# Reshaping a minibinder against a viral peptide deformylase

The surface this binder covers, on the peptide deformylase from Kyanoviridae, is built mostly from beta strands. It offers a strand backbone available for hydrogen bonding, a patch of aromatic side chains and a cluster of positive charges. All structures and binding effects described here are computed estimates that no experiment has tested.

Target sequence: MDLALKIVGETCLTEPSIVIDEITDDIINLSNKMKEKMVQWDGIGLAAPQVGHNIRLIVIRFSSGKIQEMINPRISWTSEVRKKSQEGCLSIPGETIWVERPSKVRVKFQTAEGEFRYWCLHKMDARVFLHEYDHLEGILMTDRL

Starting 65-residue minibinder: QPDTIEINDKNENFSEEDKAILRMLIRMREDIEARDPKSAAGKELLRLVDELFDEFADFLFDKYE

The binder lays a short strand and its flanking loops along the target, pairing backbones with target Tyr118, Cys120 and His122. Its first helix touches target Phe116, while its second covers Tyr118 and forms salt bridges with target Arg74, Arg106 and Lys108. Every mutation is in the binder, and each mutant is compared with the parent, the best design so far.

## Mutant 1: positions 29 and 61

With phenylalanine in place of Arg29 and methionine in place of Phe61, the modelled interaction gets weaker. Position 29 rests on target Phe116 either way. In the second helix, Phe61 lies against target Arg106, Tyr118, Trp119 and Cys120, whereas methionine misses the aromatic partners. That loss may outweigh new salt bridges from binder Asp50 to target Arg74 and Lys108, though neither mutation is tested alone.

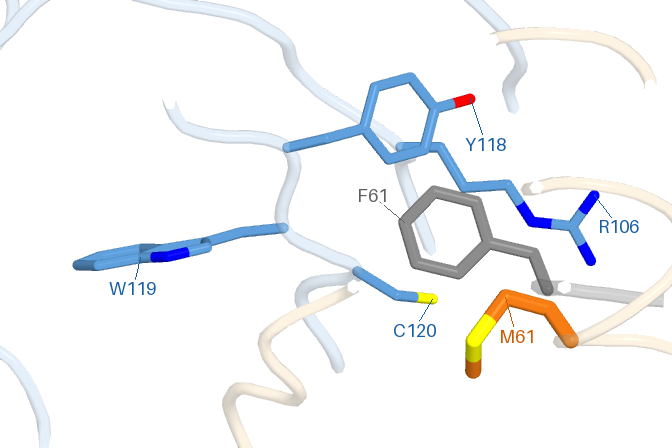
Methionine in place of Phe61, with the old side chain gray, the new one orange, and target Arg106, Tyr118, Trp119 and Cys120 blue. These views use one predicted model apiece and draw its polar contacts as dashes; the discussion ignores those that don't recur across predictions.

## Mutant 2: positions 29 and 57

Glutamine in place of Arg29, together with leucine in place of Ala57, ranks far worse. In the parent these positions touch target Phe116 and Tyr118 respectively, but the mutant cannot be placed reliably on the target. Leucine may crowd a spot where the helix passes close to Tyr118, although losing the arginine could also matter.

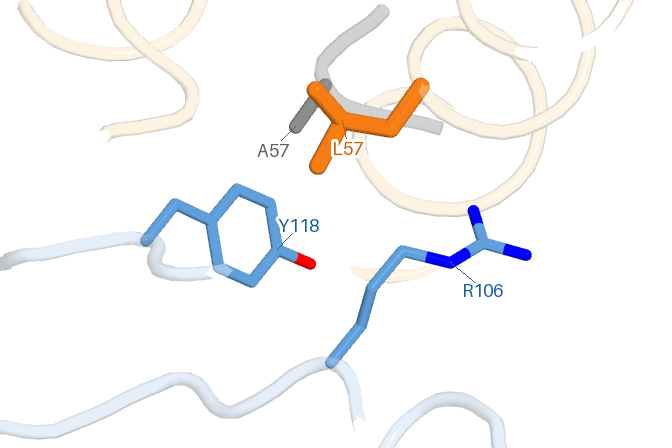
Leucine in place of Ala57, beside target Arg106 and Tyr118.

## Mutant 3: position 65

Aspartate in place of Glu65 improves the modelled interface. At the binder's tail, glutamate forms a salt bridge with target Arg106 and touches Cys120. The shorter aspartate pairs with target Lys104 instead, keeping a hydrogen bond to His122. Since binder Asp58 and Asp62 already engage target Arg106, this may distribute the negative charge better. This mutant becomes the parent.

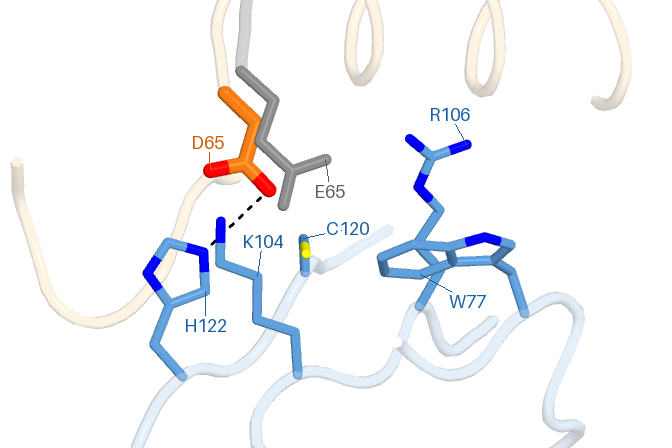
Aspartate in place of Glu65, with target Lys104, Arg106, Cys120 and His122.

## Mutant 4: positions 5 and 61

Alanine in place of Ile5 and isoleucine in place of Phe61 are together predicted to be very damaging. No dependable binding arrangement emerges. In the parent, Ile5 pairs its backbone with target Cys120 and Phe61 covers that same target strand. Alanine is a poorer strand former and isoleucine lacks the broad ring, so either could contribute.

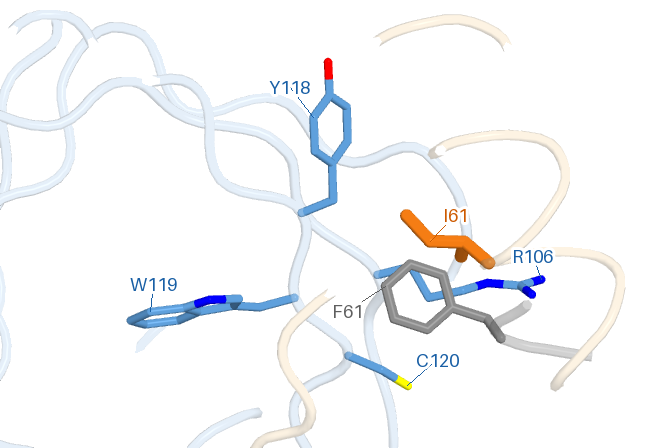
Isoleucine in place of Phe61, facing target Arg106, Tyr118, Trp119 and Cys120.

## Mutant 5: positions 5 and 65

Glutamine in place of Ile5, combined with alanine in place of Asp65, ranks worse. Position 5 keeps its backbone hydrogen bond to target Cys120. Ala65, however, gives up the links to target Lys104 and His122, and binder Asp54 stops leaning on target Tyr118. An untethered tail is a plausible cause, though the glutamine may share responsibility.

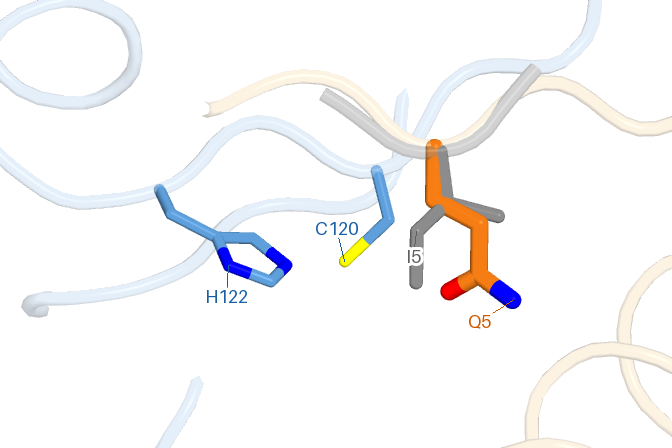
Glutamine in place of Ile5, near target Cys120 and His122.

## Mutant 6: positions 58 and 61

Glutamine in place of both Asp58 and Phe61 is predicted to be tolerated, ranking about level with the parent. Both glutamines hydrogen-bond to target Arg106, and Gln61 trades the ring's packing for contact with target Trp77. Binder Ala57 also gains contact with target Arg106.

Against that, binder positions 58 and 62 lose their salt bridges, Asp54 its packing against target Tyr118, and Asp65 its bond to target His122. The new contacts may offset these losses, suggesting that a ring at position 61 is not the only solution. The parent stays.

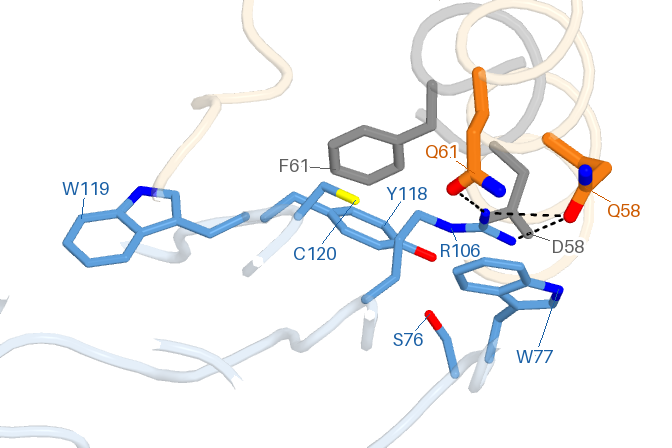
Glutamine in place of Asp58 and Phe61, with target Trp77, Arg106, Tyr118, Trp119 and Cys120.

## Mutant 7: positions 3 and 58

With leucine in place of Asp3 and glutamine in place of Asp58, the modelled interface deteriorates sharply. The parent's Asp3 hydrogen-bonds to target Ser63 and pairs its backbone with His122, while binder Asp58 forms a salt bridge with target Arg106. The mutant has no trustworthy placement, perhaps because polar anchors are disturbed in separate regions at once.

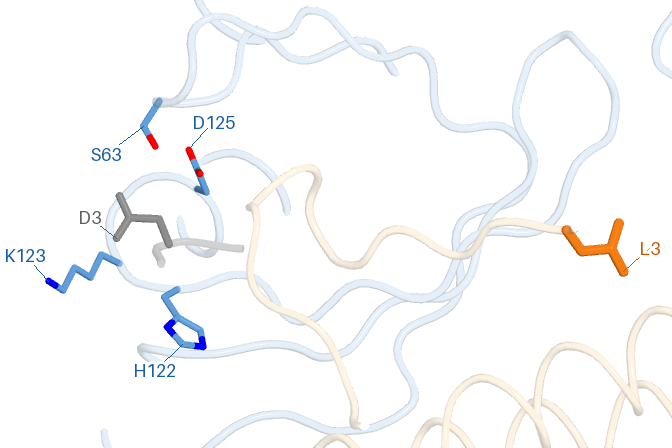
Leucine in place of Asp3, overlaid on the parent's pose, near target Ser63, His122, Lys123 and Asp125.

## Mutant 8: position 3

Serine in place of Asp3 ranks far worse. Binder Asp3 sits near the like charge of target Asp125, so a neutral residue might seem attractive, yet the binding arrangement becomes uncertain. Aspartate's hydrogen bonding near target Ser63, or its influence on the binder's loop, may be worth more than the repulsion costs.

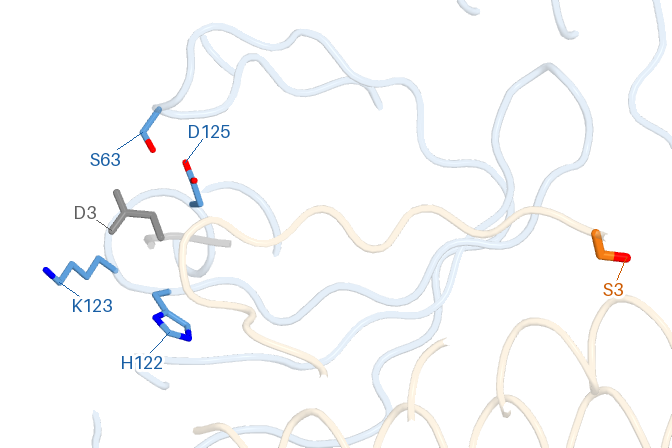
Serine in place of Asp3, overlaid on the parent's pose, with target Ser63, His122, Lys123 and Asp125.

## Mutant 9: positions 2 and 61

Threonine in place of Pro2 plus isoleucine in place of Phe61 makes the modelled interaction much weaker. No convincing complex forms. In the parent, Pro2 only grazes target His122, whereas Phe61 sits against target Arg106 and the strand around Trp119. Suspicion falls on the isoleucine, but this pair cannot settle the matter.

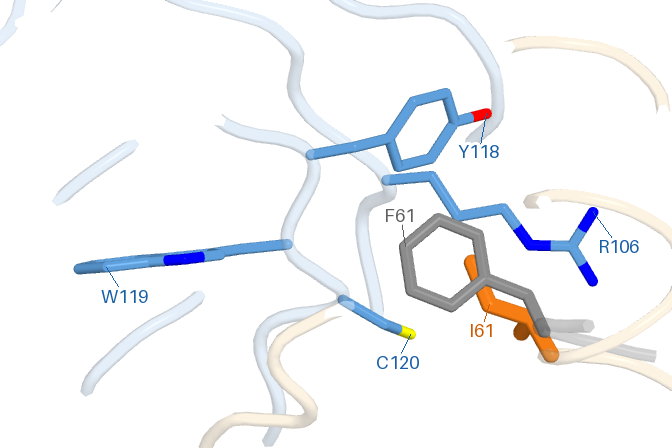
Isoleucine in place of Phe61, beside target Arg106, Tyr118, Trp119 and Cys120.

## Mutant 10: position 61

On its own, isoleucine in place of Phe61 is predicted to be severely damaging. The binder again lacks a reliable placement, so this mutation could account for mutants 4 and 9. Hydrophobicity alone appears insufficient here. Isoleucine branches close to the backbone and probably cannot spread across target Tyr118 and Trp119 as a flat ring does.

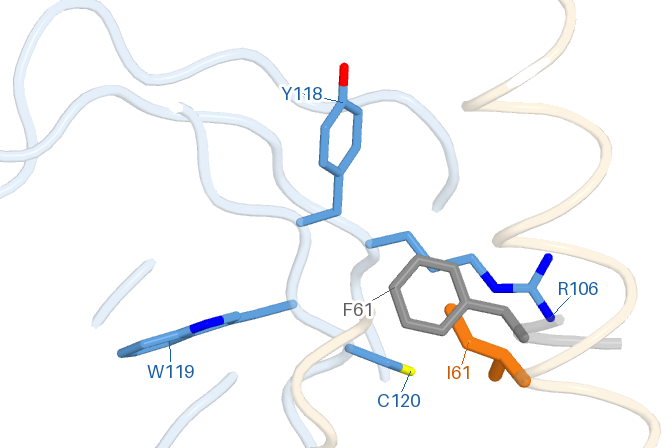
Isoleucine in place of Phe61, shown with target Arg106, Tyr118, Trp119 and Cys120.

## Mutant 11: position 6

Aspartate in place of Glu6 ranks far worse. Glu6, on the binder's strand, lies against target Trp119, and shortening it leaves the complex poorly defined. The charge is unchanged, so the likely costs are reduced reach along the tryptophan ring and aspartate's low preference for strands.

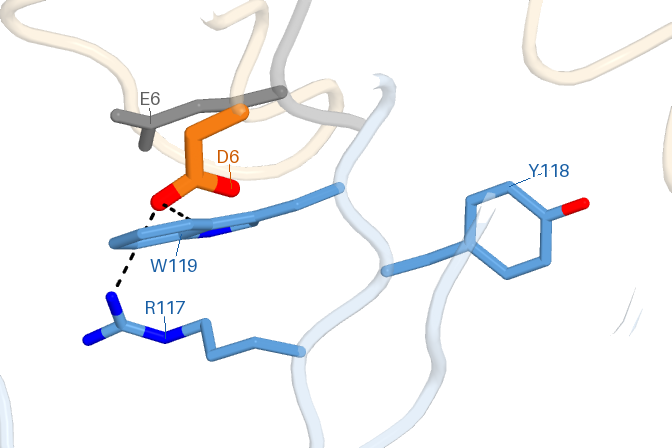
Aspartate in place of Glu6, near target Arg117, Tyr118 and Trp119.

## Mutant 12: positions 4 and 5

With isoleucine in place of Thr4 and leucine in place of Ile5, the modelled interaction gets stronger. Ile4 retains threonine's contacts with target Trp119 and Leu121 and also reaches target Phe62. Leu5 preserves the backbone bond to target Cys120. Fuller coverage of this hydrophobic patch is a reasonable explanation, although the mutations' effects cannot be separated. Both pass into the new parent.

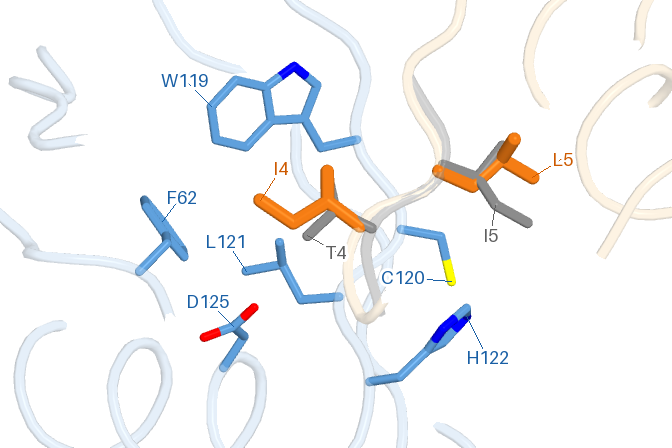
Isoleucine in place of Thr4 and leucine in place of Ile5, with target Phe62, Trp119, Cys120 and Leu121.

## Mutant 13: positions 57 and 62

Arginine in place of Ala57 and glutamate in place of Asp62 are jointly predicted to be highly damaging. Their local contacts persist, with target Tyr118 and Arg106 respectively. Farther away, binder Pro2 and Asp3 lose backbone hydrogen bonds to target His122, and Asp3 also loses target Ser63. The longer side chains may nudge the binder enough to loosen its N-terminus.

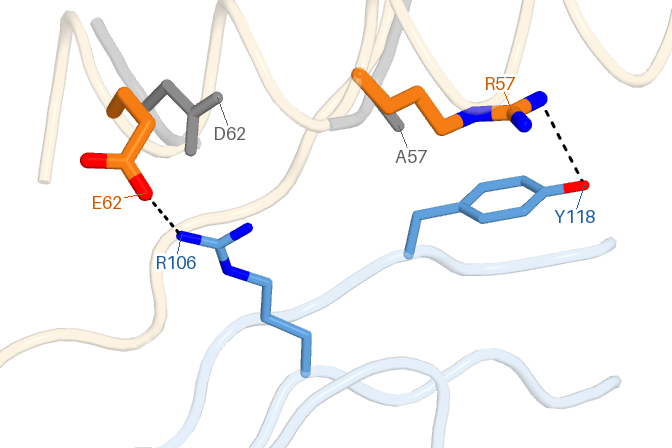
Arginine in place of Ala57 and glutamate in place of Asp62, beside target Arg106 and Tyr118.

## Mutant 14: position 6

Leucine in place of Glu6 greatly weakens the modelled interaction. Leucine still touches target Trp119 but cannot make the hydrogen bond that glutamate forms with it in this parent. Binder Pro2 also loses its bond to target His122. Taken with mutant 11, this suggests that the position needs both length and a polar tip.

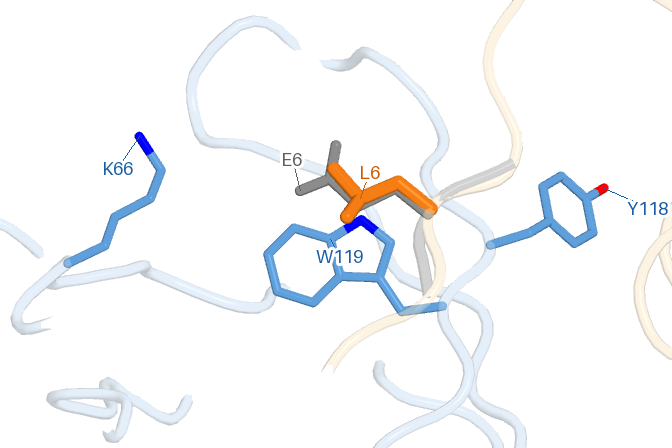
Leucine in place of Glu6, with target Lys66, Tyr118 and Trp119.

## Mutant 15: positions 21 and 53

Valine in place of Ile21, paired with methionine in place of Phe53, is predicted to be advantageous. Position 21, in the first helix, has no lasting target contact in either form, and position 53 rests on target Tyr118 in both. The contacts do not explain the gain. Both mutations are carried forward.

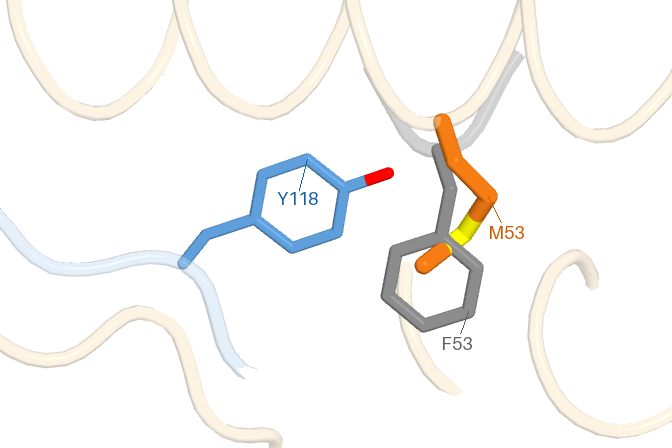
Methionine in place of Phe53, next to target Tyr118.

## Mutant 16: position 15

Alanine in place of Ser15 leaves the modelled interface essentially unchanged. Neither residue makes persistent contact with the target from this loop, which fits the neutral result. The parent keeps its serine.

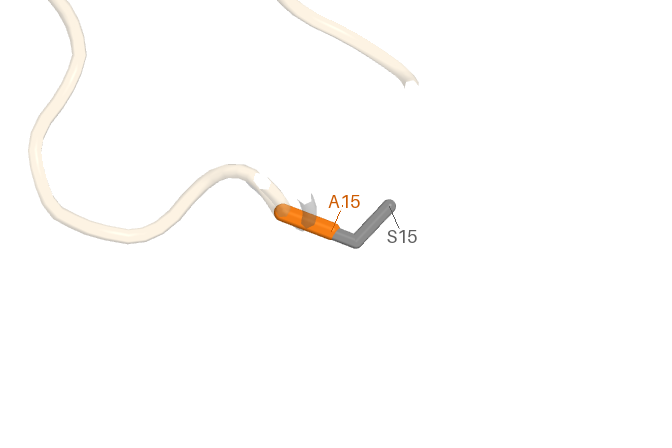
Alanine in place of Ser15, with no target residue near enough to draw.

## Mutant 17: position 7

With methionine in place of Ile7, the modelled interface deteriorates badly. Ile7 both pairs its backbone with target Tyr118 and nestles against it. Methionine holds no stable contact, the binder shifts, and its Pro2 loses the bond to target His122. The compact, branched isoleucine probably holds this end of the strand in position better than a flexible chain.

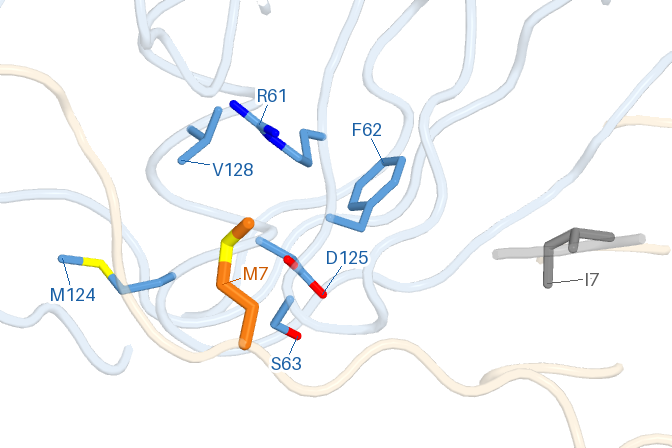
Methionine in place of Ile7, with the parent overlaid on the new pose, near target Arg61, Phe62, Ser63, Met124, Asp125 and Val128.

## Mutant 18: positions 5 and 61

Phenylalanine in place of Leu5, along with isoleucine in place of Phe61, ranks worse. Phe5 keeps the backbone bond to target Cys120. Ile61 can be placed this time, touching target Arg106 and Cys120 but, like methionine earlier, missing Tyr118 and Trp119. Binder Asp3 gains contact with target Lys123 and Asp125, while binder Pro2 loses its bond to target His122. Reduced aromatic packing may contribute, though Phe5's role is unresolved.

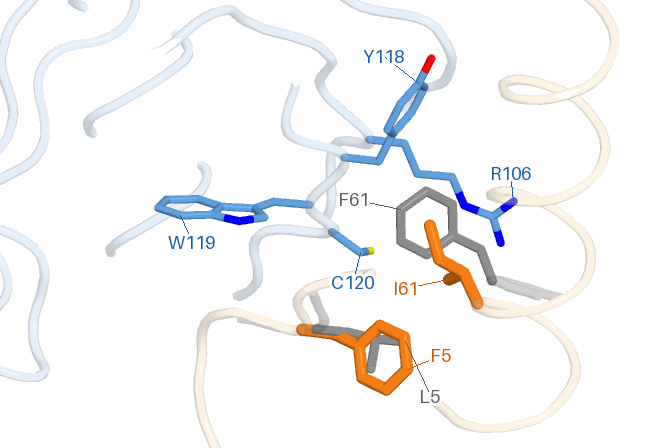
Phenylalanine in place of Leu5 and isoleucine in place of Phe61, with target Arg106, Tyr118, Trp119 and Cys120.

## The resulting design

The best design is mutant 15, which ranks far better than the start and has a confidently predicted interface. It carries isoleucine in place of Thr4, leucine in place of Ile5, valine in place of Ile21, methionine in place of Phe53 and aspartate in place of Glu65.

Final sequence: QPDILEINDKNENFSEEDKAVLRMLIRMREDIEARDPKSAAGKELLRLVDELMDEFADFLFDKYD

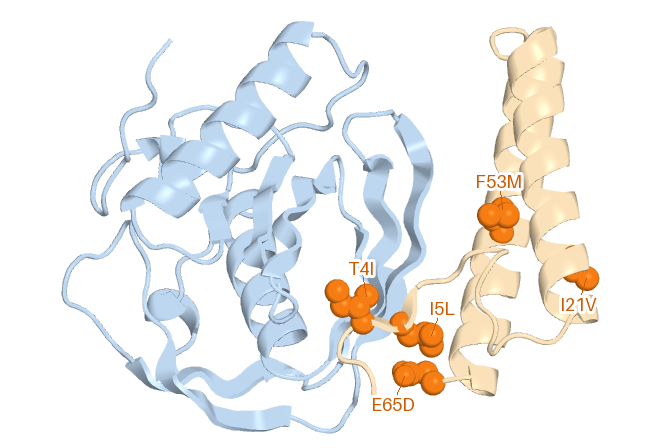
The whole final complex, with the target pale blue, the binder pale orange and side chains that differ from the start as orange spheres.

## What this target wants

The predictions favor a binder that pairs backbones with target Tyr118, Cys120 and His122. Along that binder segment, they favor aspartate at position 3 near target Ser63, hydrophobic isoleucine and leucine together at 4 and 5, a long, polar glutamate at 6 against target Trp119, and isoleucine at 7 against target Tyr118.

On the second helix, the favored design surrounds target Tyr118 with Met53, Asp54, a small Ala57 and the ring of Phe61, while aspartates at 54, 58 and 62 meet the target's positive charges. At the tail, aspartate is preferred to glutamate, although the final model retains only its hydrogen bond to target His122, without the Lys104 salt bridge.

The predictions argue against serine at binder position 3, aspartate or leucine at 6, methionine at 7 and isoleucine at 61. Bulky residues at 57 also look risky, though they appear only in double mutants, and the only tolerated replacement for Phe61 is glutamine alongside Gln58. On this surface, matching charge or hydrophobicity does not seem to be enough: side-chain length and shape have to fit too.